# Tuning a nanobody against an ABM domain

The target is an ABM domain-containing protein from Gammaproteobacteria.

Target sequence: MAILELVTFKLAAGISNTEFLAENEKLNNWVKSQPGFEYRALAQAEDGSWTDTVFWQNMENASAAQQSFGEEPSLQGMMKVIDMESVKVDHQQIHTMQAPA

Starting nanobody, numbered sequentially: QVQLVESGGGLVQAGGSLRLSCGASGTIDPNWILGWYRQASGKQRELVASIFGDGTARYADSVKGRFTISRDNAKNTVYLQMNSLKPEDTAVYYCKAVDPQWWFIEQYWGQGTQVTVSS

Predicted complex (target, then binder):
């Protein structure tokens, strides 16, 4: 069953959007090679918080990627720019998904 | 399923030193983020120090230059060396470990150890 992974978070104190987006480029490079990865959109809300939305082919792929994320050396900088206490994660079953023809 | 146990707290005179230790019941992955927090009576728990998988350390401004966090991965242990202690450092000190698989927010806390600094 296809999965929508929804993650919301704030940046660590003193971290700029520019610093965060530099680390995000490493995350983009890593995630696109993960088994079952389909799509990712990273957005910022009006209050400055961030929403990361990732589409996975199934929950097994999403879980394996999450475990691999914690072990990936190139993503250690990402850990330092996120306020880890602000992170919220949800996994939702995708019932329909449409793209332009 | 990691249990954290702090030790090394106690009563010390101002200007003195203490070394806190935090041992884990299981293997702490080298890339976990480890830290020390403290809570003084009637106050919110605050970050004291953290150490990342690459050995980078961060400190609260109030303890910079006096406290040093370190980790020994072979012993599954994190330390806080506290020098030049002040009465304001009196608090319960808590060890924390965070699995970088932060999408599931796996965080572990110790039970705390009391540090009392007399003037």
């Amino acid at each position: 069953m296809a999965i929508l992974e929804l993650v919301t978070f704030k940046l660590a104190a003193g971290i700029s959007n520019t610093e965060f987006l530099a680390e995000n480029e490493k995350l983009n490079n890593w995630v696109k090679s993960q088994p079952g990865f389909e799509y990712r959109a990273l957005a910022q809300a009006e209050d400055g918080s961030w929403t990361d939305t990732v589409f996975w082919q199934n929950m097994e792929n999403a879980s394996a990627a999450q475990q691999s994320f914690g072990e990936e050396p190139s993503l250690q900088g990402m850990m330092k720019v996120i306020d880890m206490e602000s992170v919220k994660v949800d996994h939702q079953q995708i019932h329909t998904m449409q793209a332009p023809a | 399923q990691v249990q954290l146990v702090e030790s090394g707290g106690g009563l010390v005179q101002a200007g003195g030193s203490l070394r806190l230790s935090c041992g884990a019941s299981g293997t702490i992955d080298p890339n976990w983020i480890l830290g020390w927090y403290r809570q003084a009576s009637g106050k919110q728990r605050e970050l004291v120090a953290s150490i990342f998988g690459d050995g980078t350390a961060r400190y609260a401004d109030s303890v910079k230059g006096r406290f040093t966090i370190s980790r020994d991965n072979a012993k599954n242990t994190v330390y806080l060396q506290m020098n030049s202690l002040k009465p304001e450092d009196t608090a319960v000190y808590y060890c924390k470990a965070v699995d970088p698989q932060w999408w599931f927010i796996e965080q572990y806390w110790g039970q705390g150890t009391q540090v009392t600094v007399s003037s």

Every structure and outcome here comes from computer prediction, with nothing measured in an assay.

1. Q: Is a mutant with F52P and T56L in CDR2 and Q101A in CDR3 expected to keep, gain or lose binding? A: It is likely to lose binding. Neither it nor the starting design docks convincingly, so contacts cannot say why. The starting design remains the template, the best so far.

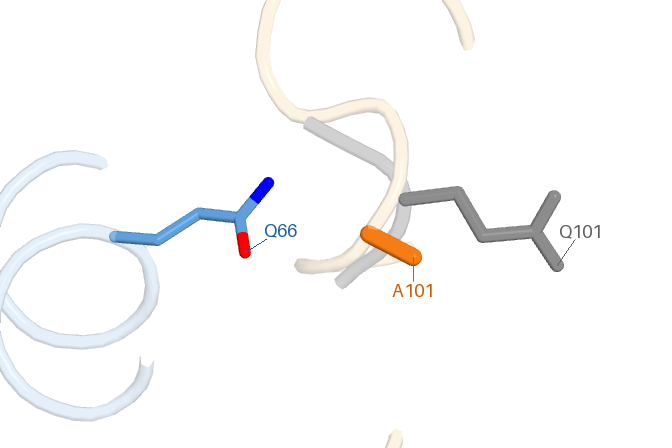
Q101A near target Q66, with the old binder laid onto the new pose; close-ups show old side chains gray, new ones orange and target residues blue. In every panel, a dashed line is a polar contact in that particular model; a bond that most other predictions lack is treated as absent in the text.

2. Q: Does W103I, in CDR3, tend to improve or spoil binding? A: It is predicted to spoil it. A large aromatic ring gives way to a smaller branched chain, but there is no reliable pose to interpret.

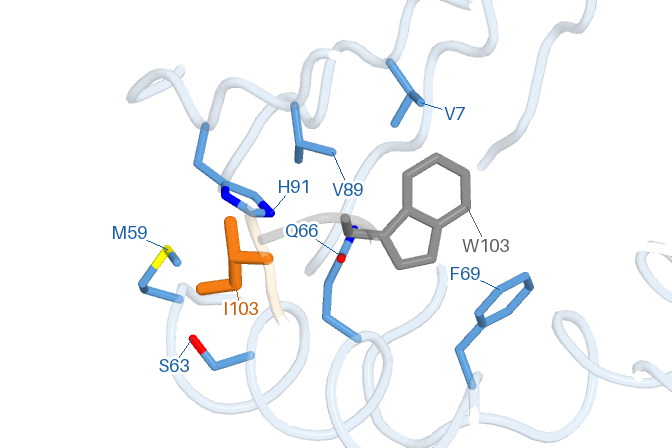
W103I with target V7, Q66, F69 and V89.

3. Q: How does Q107H, late in CDR3, alter the interaction? A: The modelled interaction is diminished. Replacing the amide with an imidazole leaves the docking uncertain.

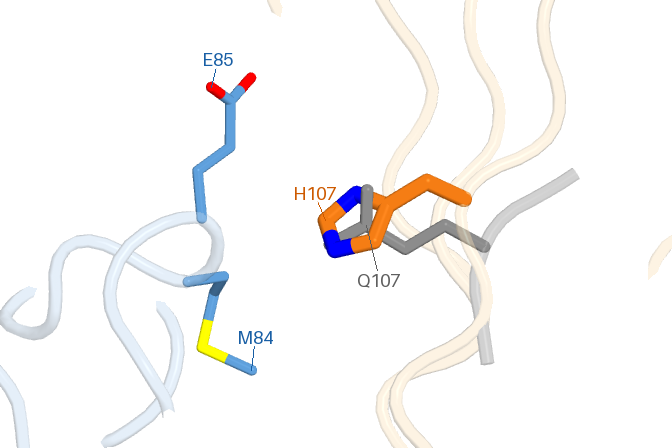
Q107H with target M84 and E85.

4. Q: Should Q107M keep, gain or lose binding? A: A loss is predicted. Greasy methionine does not settle the pose either, and the template is unchanged.

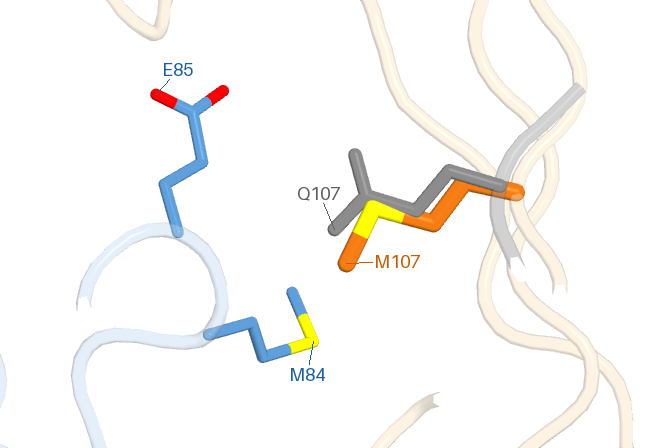
Q107M with target M84 and E85.

5. Q: Do V98I, P100F and Q107H, all in CDR3, together improve or spoil binding? A: They are predicted to improve it, and a credible pose emerges. I98 rests on target M84, F100 on target F69, M79 and M84, and H107 on target E85. Hydrophobic side chains plausibly suit this methionine-rich patch, though no single substitution can claim the gain, and Q107H alone was unfavorable. This mutant becomes the template.

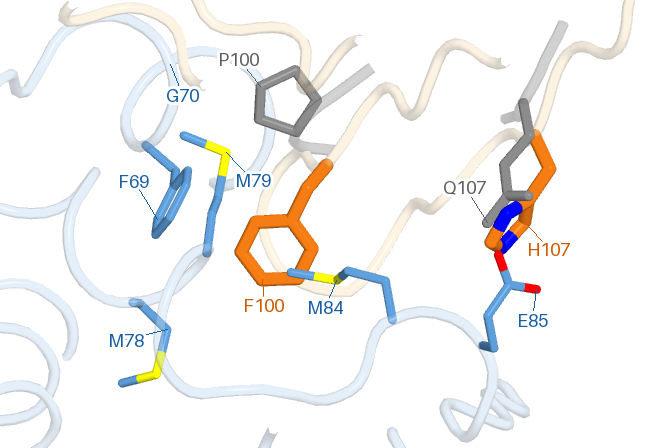
P100F and Q107H with target F69, M79, M84 and E85.

6. Q: What does W103V do to the interaction? A: It is greatly diminished in the prediction, with no dependable pose left. The template's W103 lies against target E5, V7, F9, D52, I82, V87 and V89, and hydrogen-bonds to D52. Valine probably cannot fill that space, and its side chain has no hydrogen-bond donor.

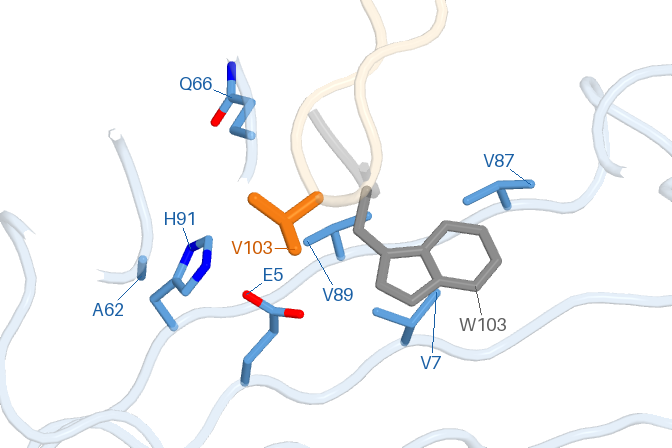
W103V with target E5, V7, V87 and V89.

7. Q: Is W102F, in CDR3, expected to keep, gain or lose binding? A: It is likely to gain. Tryptophan hydrogen-bonds to target E5 and touches L27, W30 and F69. Phenylalanine gives up the bond but keeps those three neighbors and adds target V31 and W56, suggesting that the smaller ring fits this hydrophobic pocket better. Binder Q101 also gains a hydrogen bond to the target's G70 backbone. W102F joins the template.

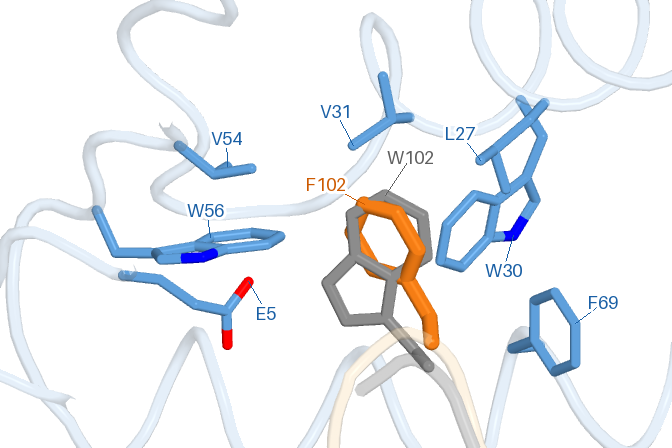
W102F with target E5, L27, W30, V31, W56 and F69.

8. Q: Does Q101R tend to improve or spoil binding? A: The prediction is that it improves it. Arginine stays against target Q66 and trades the G70 hydrogen bond for contact with target F69, perhaps helped by its longer reach. Binder F52 now meets target M79, W103's backbone bonds to target Q66, and F102 exchanges target V31 and W56 for R40. Q101R is carried forward.

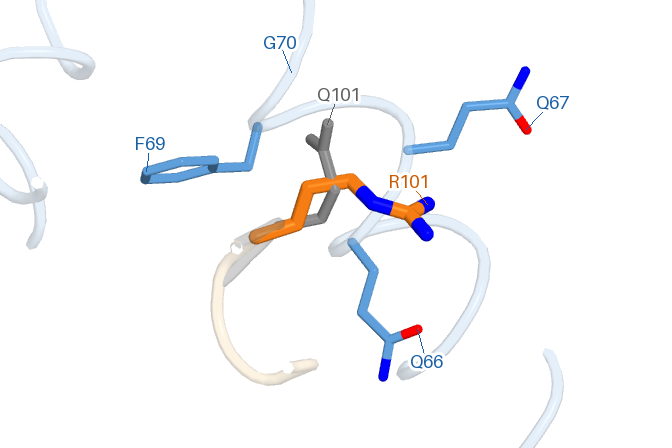
Q101R with target Q66, F69 and G70.

9. Q: How does F104V, in CDR3, change the interaction? A: The computed interaction is much weaker. Both side chains touch target Q66, so the local contact explains little. However, binder F52, R101 and F102 lose target M79, F69 and R40, respectively, hinting that the ring helps position the loop.

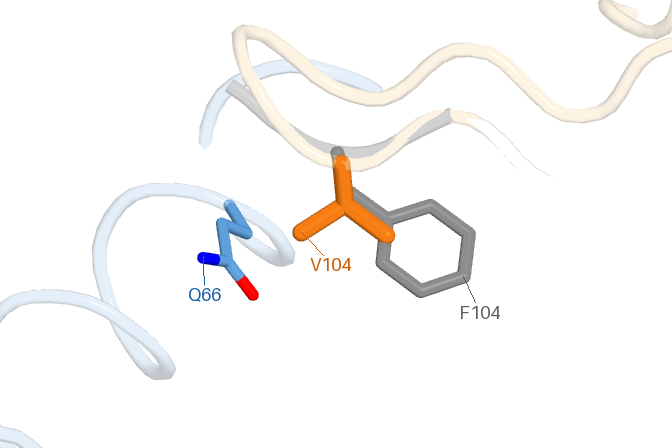
F104V with target Q66.

10. Q: Would R58D in CDR2, with R101E and I105V in CDR3, keep, gain or lose binding? A: A large loss is expected, and the docking becomes unreliable. In the template, R58 leans on target K80 and bonds to its backbone, R101 touches target Q66 and F69, and I105 covers target M84 and V87. Two charge reversals and a shorter side chain could each contribute.

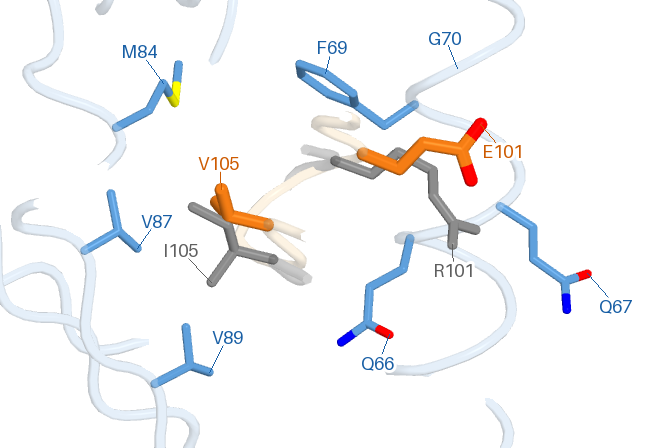
R101E and I105V with target Q66, F69, M84 and V87.

11. Q: Does going back to tryptophan with F102W improve or spoil binding? A: It tends to spoil predicted binding. The larger ring retains target L27 and F69 but loses W30 and R40, while binder I105 leaves target M84. In both backgrounds, phenylalanine seems the better fit.

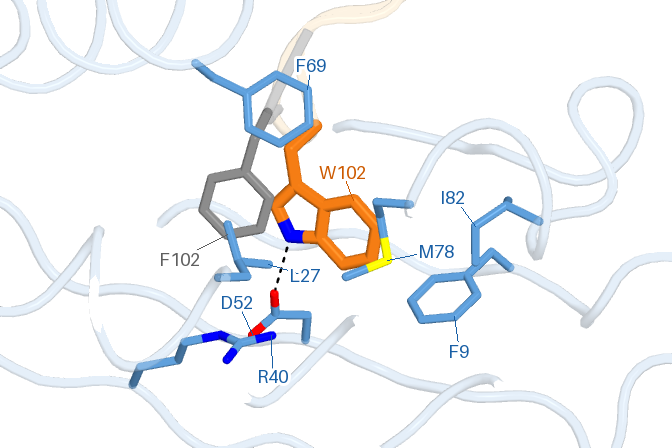
F102W with target L27, R40 and F69.

12. Q: How does F100W affect the interaction? A: The modelled interaction is diminished. Tryptophan keeps target F69, M79 and M84 and adds M78 and I82. Yet binder I33, R101 and F102 lose target M84, F69 and R40, respectively. The extra bulk may displace its neighbors, so touching more residues need not help.

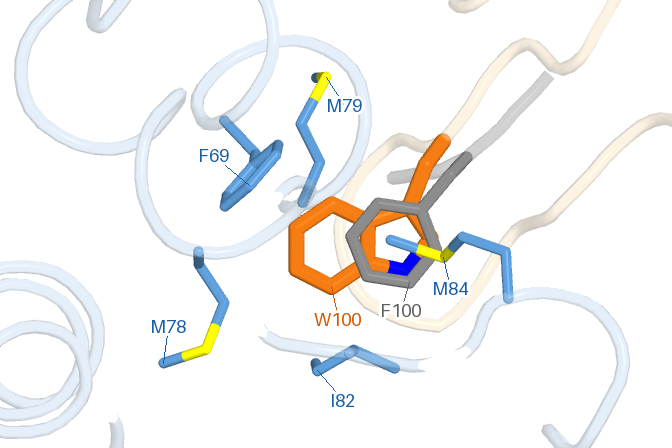
F100W with target F69, M78, M79, I82 and M84.

13. Q: Should I33T in CDR1, combined with T56K and F100S, keep, gain or lose binding? A: It is likely to lose heavily, and no trustworthy pose remains. The template's I33 and F100 share target M79 and M84, and its T56 hydrogen-bonds to target K80. Small polar groups probably suit the methionines poorly, and a new lysine may repel K80, but these effects cannot be separated.

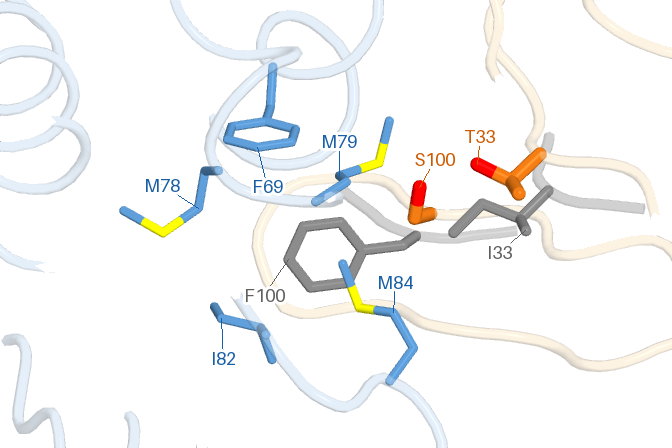
F100S and I33T with target F69, M79 and M84.

14. Q: Does F100Y tend to improve or spoil binding? A: It is predicted to spoil it badly. The ring still meets target F69, M79 and M84, although binder F102 loses target R40 and I105 loses target M84. Contacts hardly account for so large a drop; burying a hydroxyl among nonpolar residues may be costly.

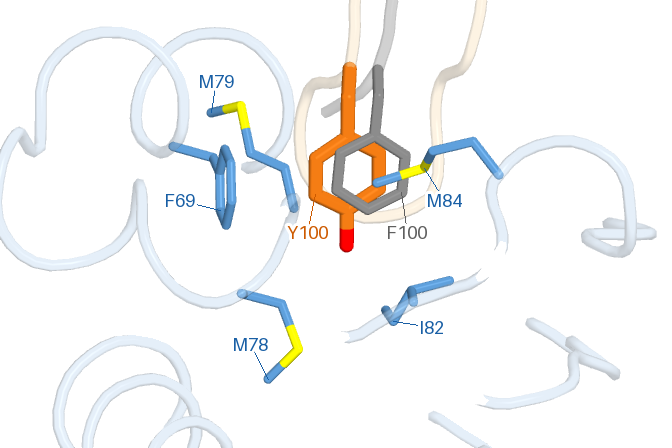
F100Y with target F69, M79 and M84.

15. Q: What does F100A do to the interaction? A: It is sharply diminished in the model. Alanine keeps target M84 but cannot reach F69 or M79, and binder I33 and F52 each lose a methionine contact. With tryptophan and tyrosine also unfavorable, the site appears to want a nonpolar ring of phenylalanine's size.

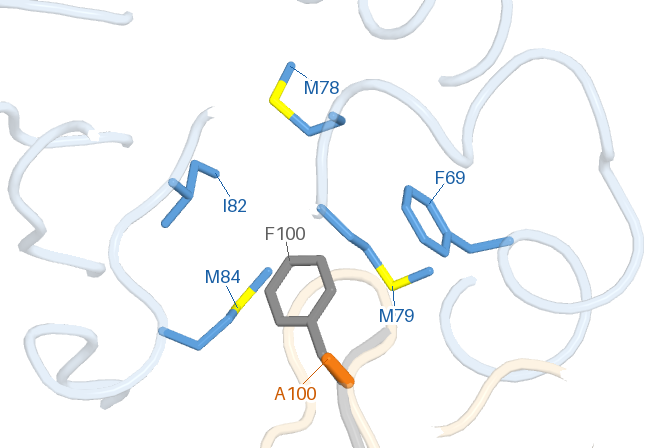
F100A with target F69, M79 and M84.

16. Q: Is I33Y expected to keep, gain or lose binding? A: It is likely to lose a great deal. Isoleucine touches target M79 and M84, tyrosine only M84. Binder R58 stops resting on target K80, and W103's backbone bond to target Q66 disappears. The larger, more polar ring may push the partners out of alignment.

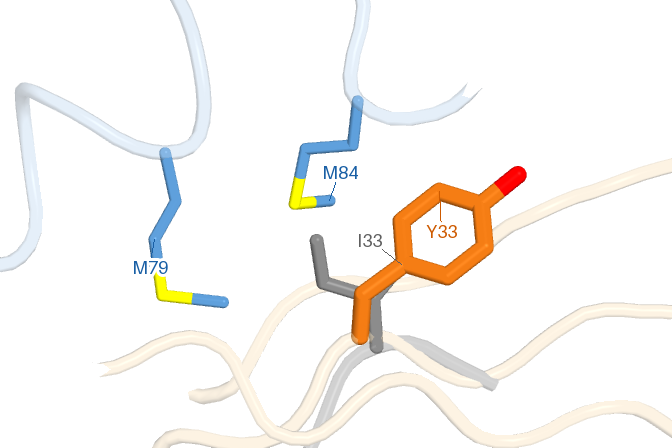
I33Y with target M79 and M84.

17. Q: Do T56D, F100W and W103P together improve or spoil binding? A: They severely spoil predicted binding, leaving the pose unresolved. Aspartate might pair with target K80, threonine's partner, but F100W was already unfavorable alone. Proline also removes W103's broad contacts and its bond to target D52, and constrains the backbone. The blame cannot be apportioned.

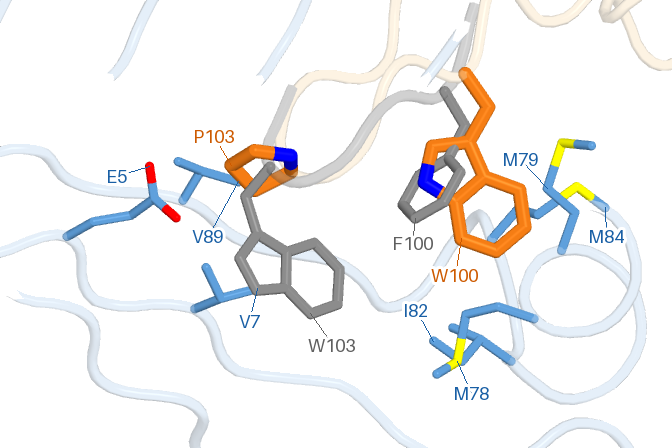
W103P and F100W with target V7, M79, M84 and V89.

18. Q: How does I105L alter the interaction? A: The computed interaction is greatly diminished. Isoleucine spans target M84 and V87, whereas leucine reaches only V87. Binder W103 also loses target V89, and F102 loses target R40. The two side chains are isomers, so the position of the branch probably matters.

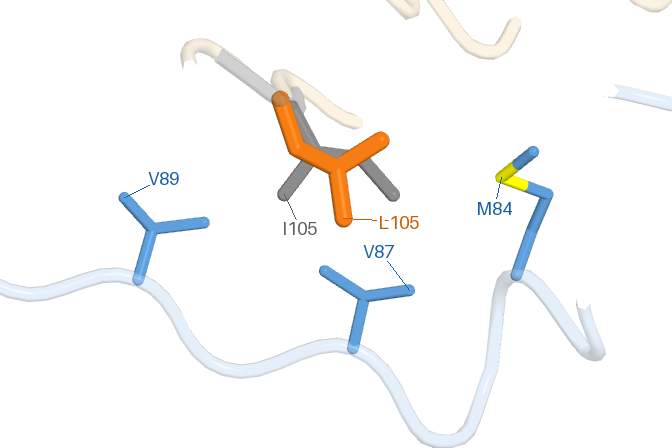
I105L with target M84 and V87.

The best design is mutant 8, carrying V98I, P100F, Q101R, W102F and Q107H. It is predicted to bind far better than the starting design, with moderate confidence in its interface.

Final sequence: QVQLVESGGGLVQAGGSLRLSCGASGTIDPNWILGWYRQASGKQRELVASIFGDGTARYADSVKGRFTISRDNAKNTVYLQMNSLKPEDTAVYYCKAIDFRFWFIEHYWGQGTQVTVSS

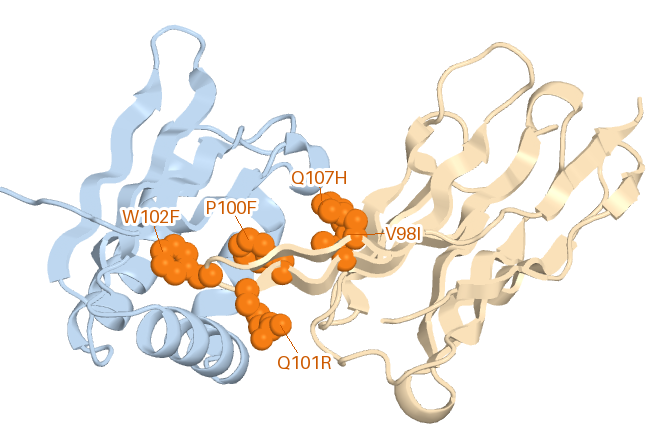
The final complex, with the target pale blue, the binder pale orange and side chains that differ from the start as orange spheres.

So what does this target want? The predictions favor a closely fitted, largely hydrophobic CDR3. W103 supplies a large ring against the target's strands and a hydrogen bond to target D52. Phenylalanine is preferred at 100, against target F69, M79 and M84, and at 102, against target L27, W30 and F69. Isoleucines at 33, 98 and 105 surround target M84, while R101 and F104 lie against target Q66.

Polar contacts complete the modelled interface: binder D54, T56 and R58 engage target K80, and binder Y37 and K96 engage target E85. None was changed alone, so their individual importance is uncertain.

The predictions disfavor shrinking the rings at 100, 103 or 104, tryptophan at 100 or 102, tyrosine at 33 or 100, and even leucine at 105. At these positions, shape appears to count for more than added bulk.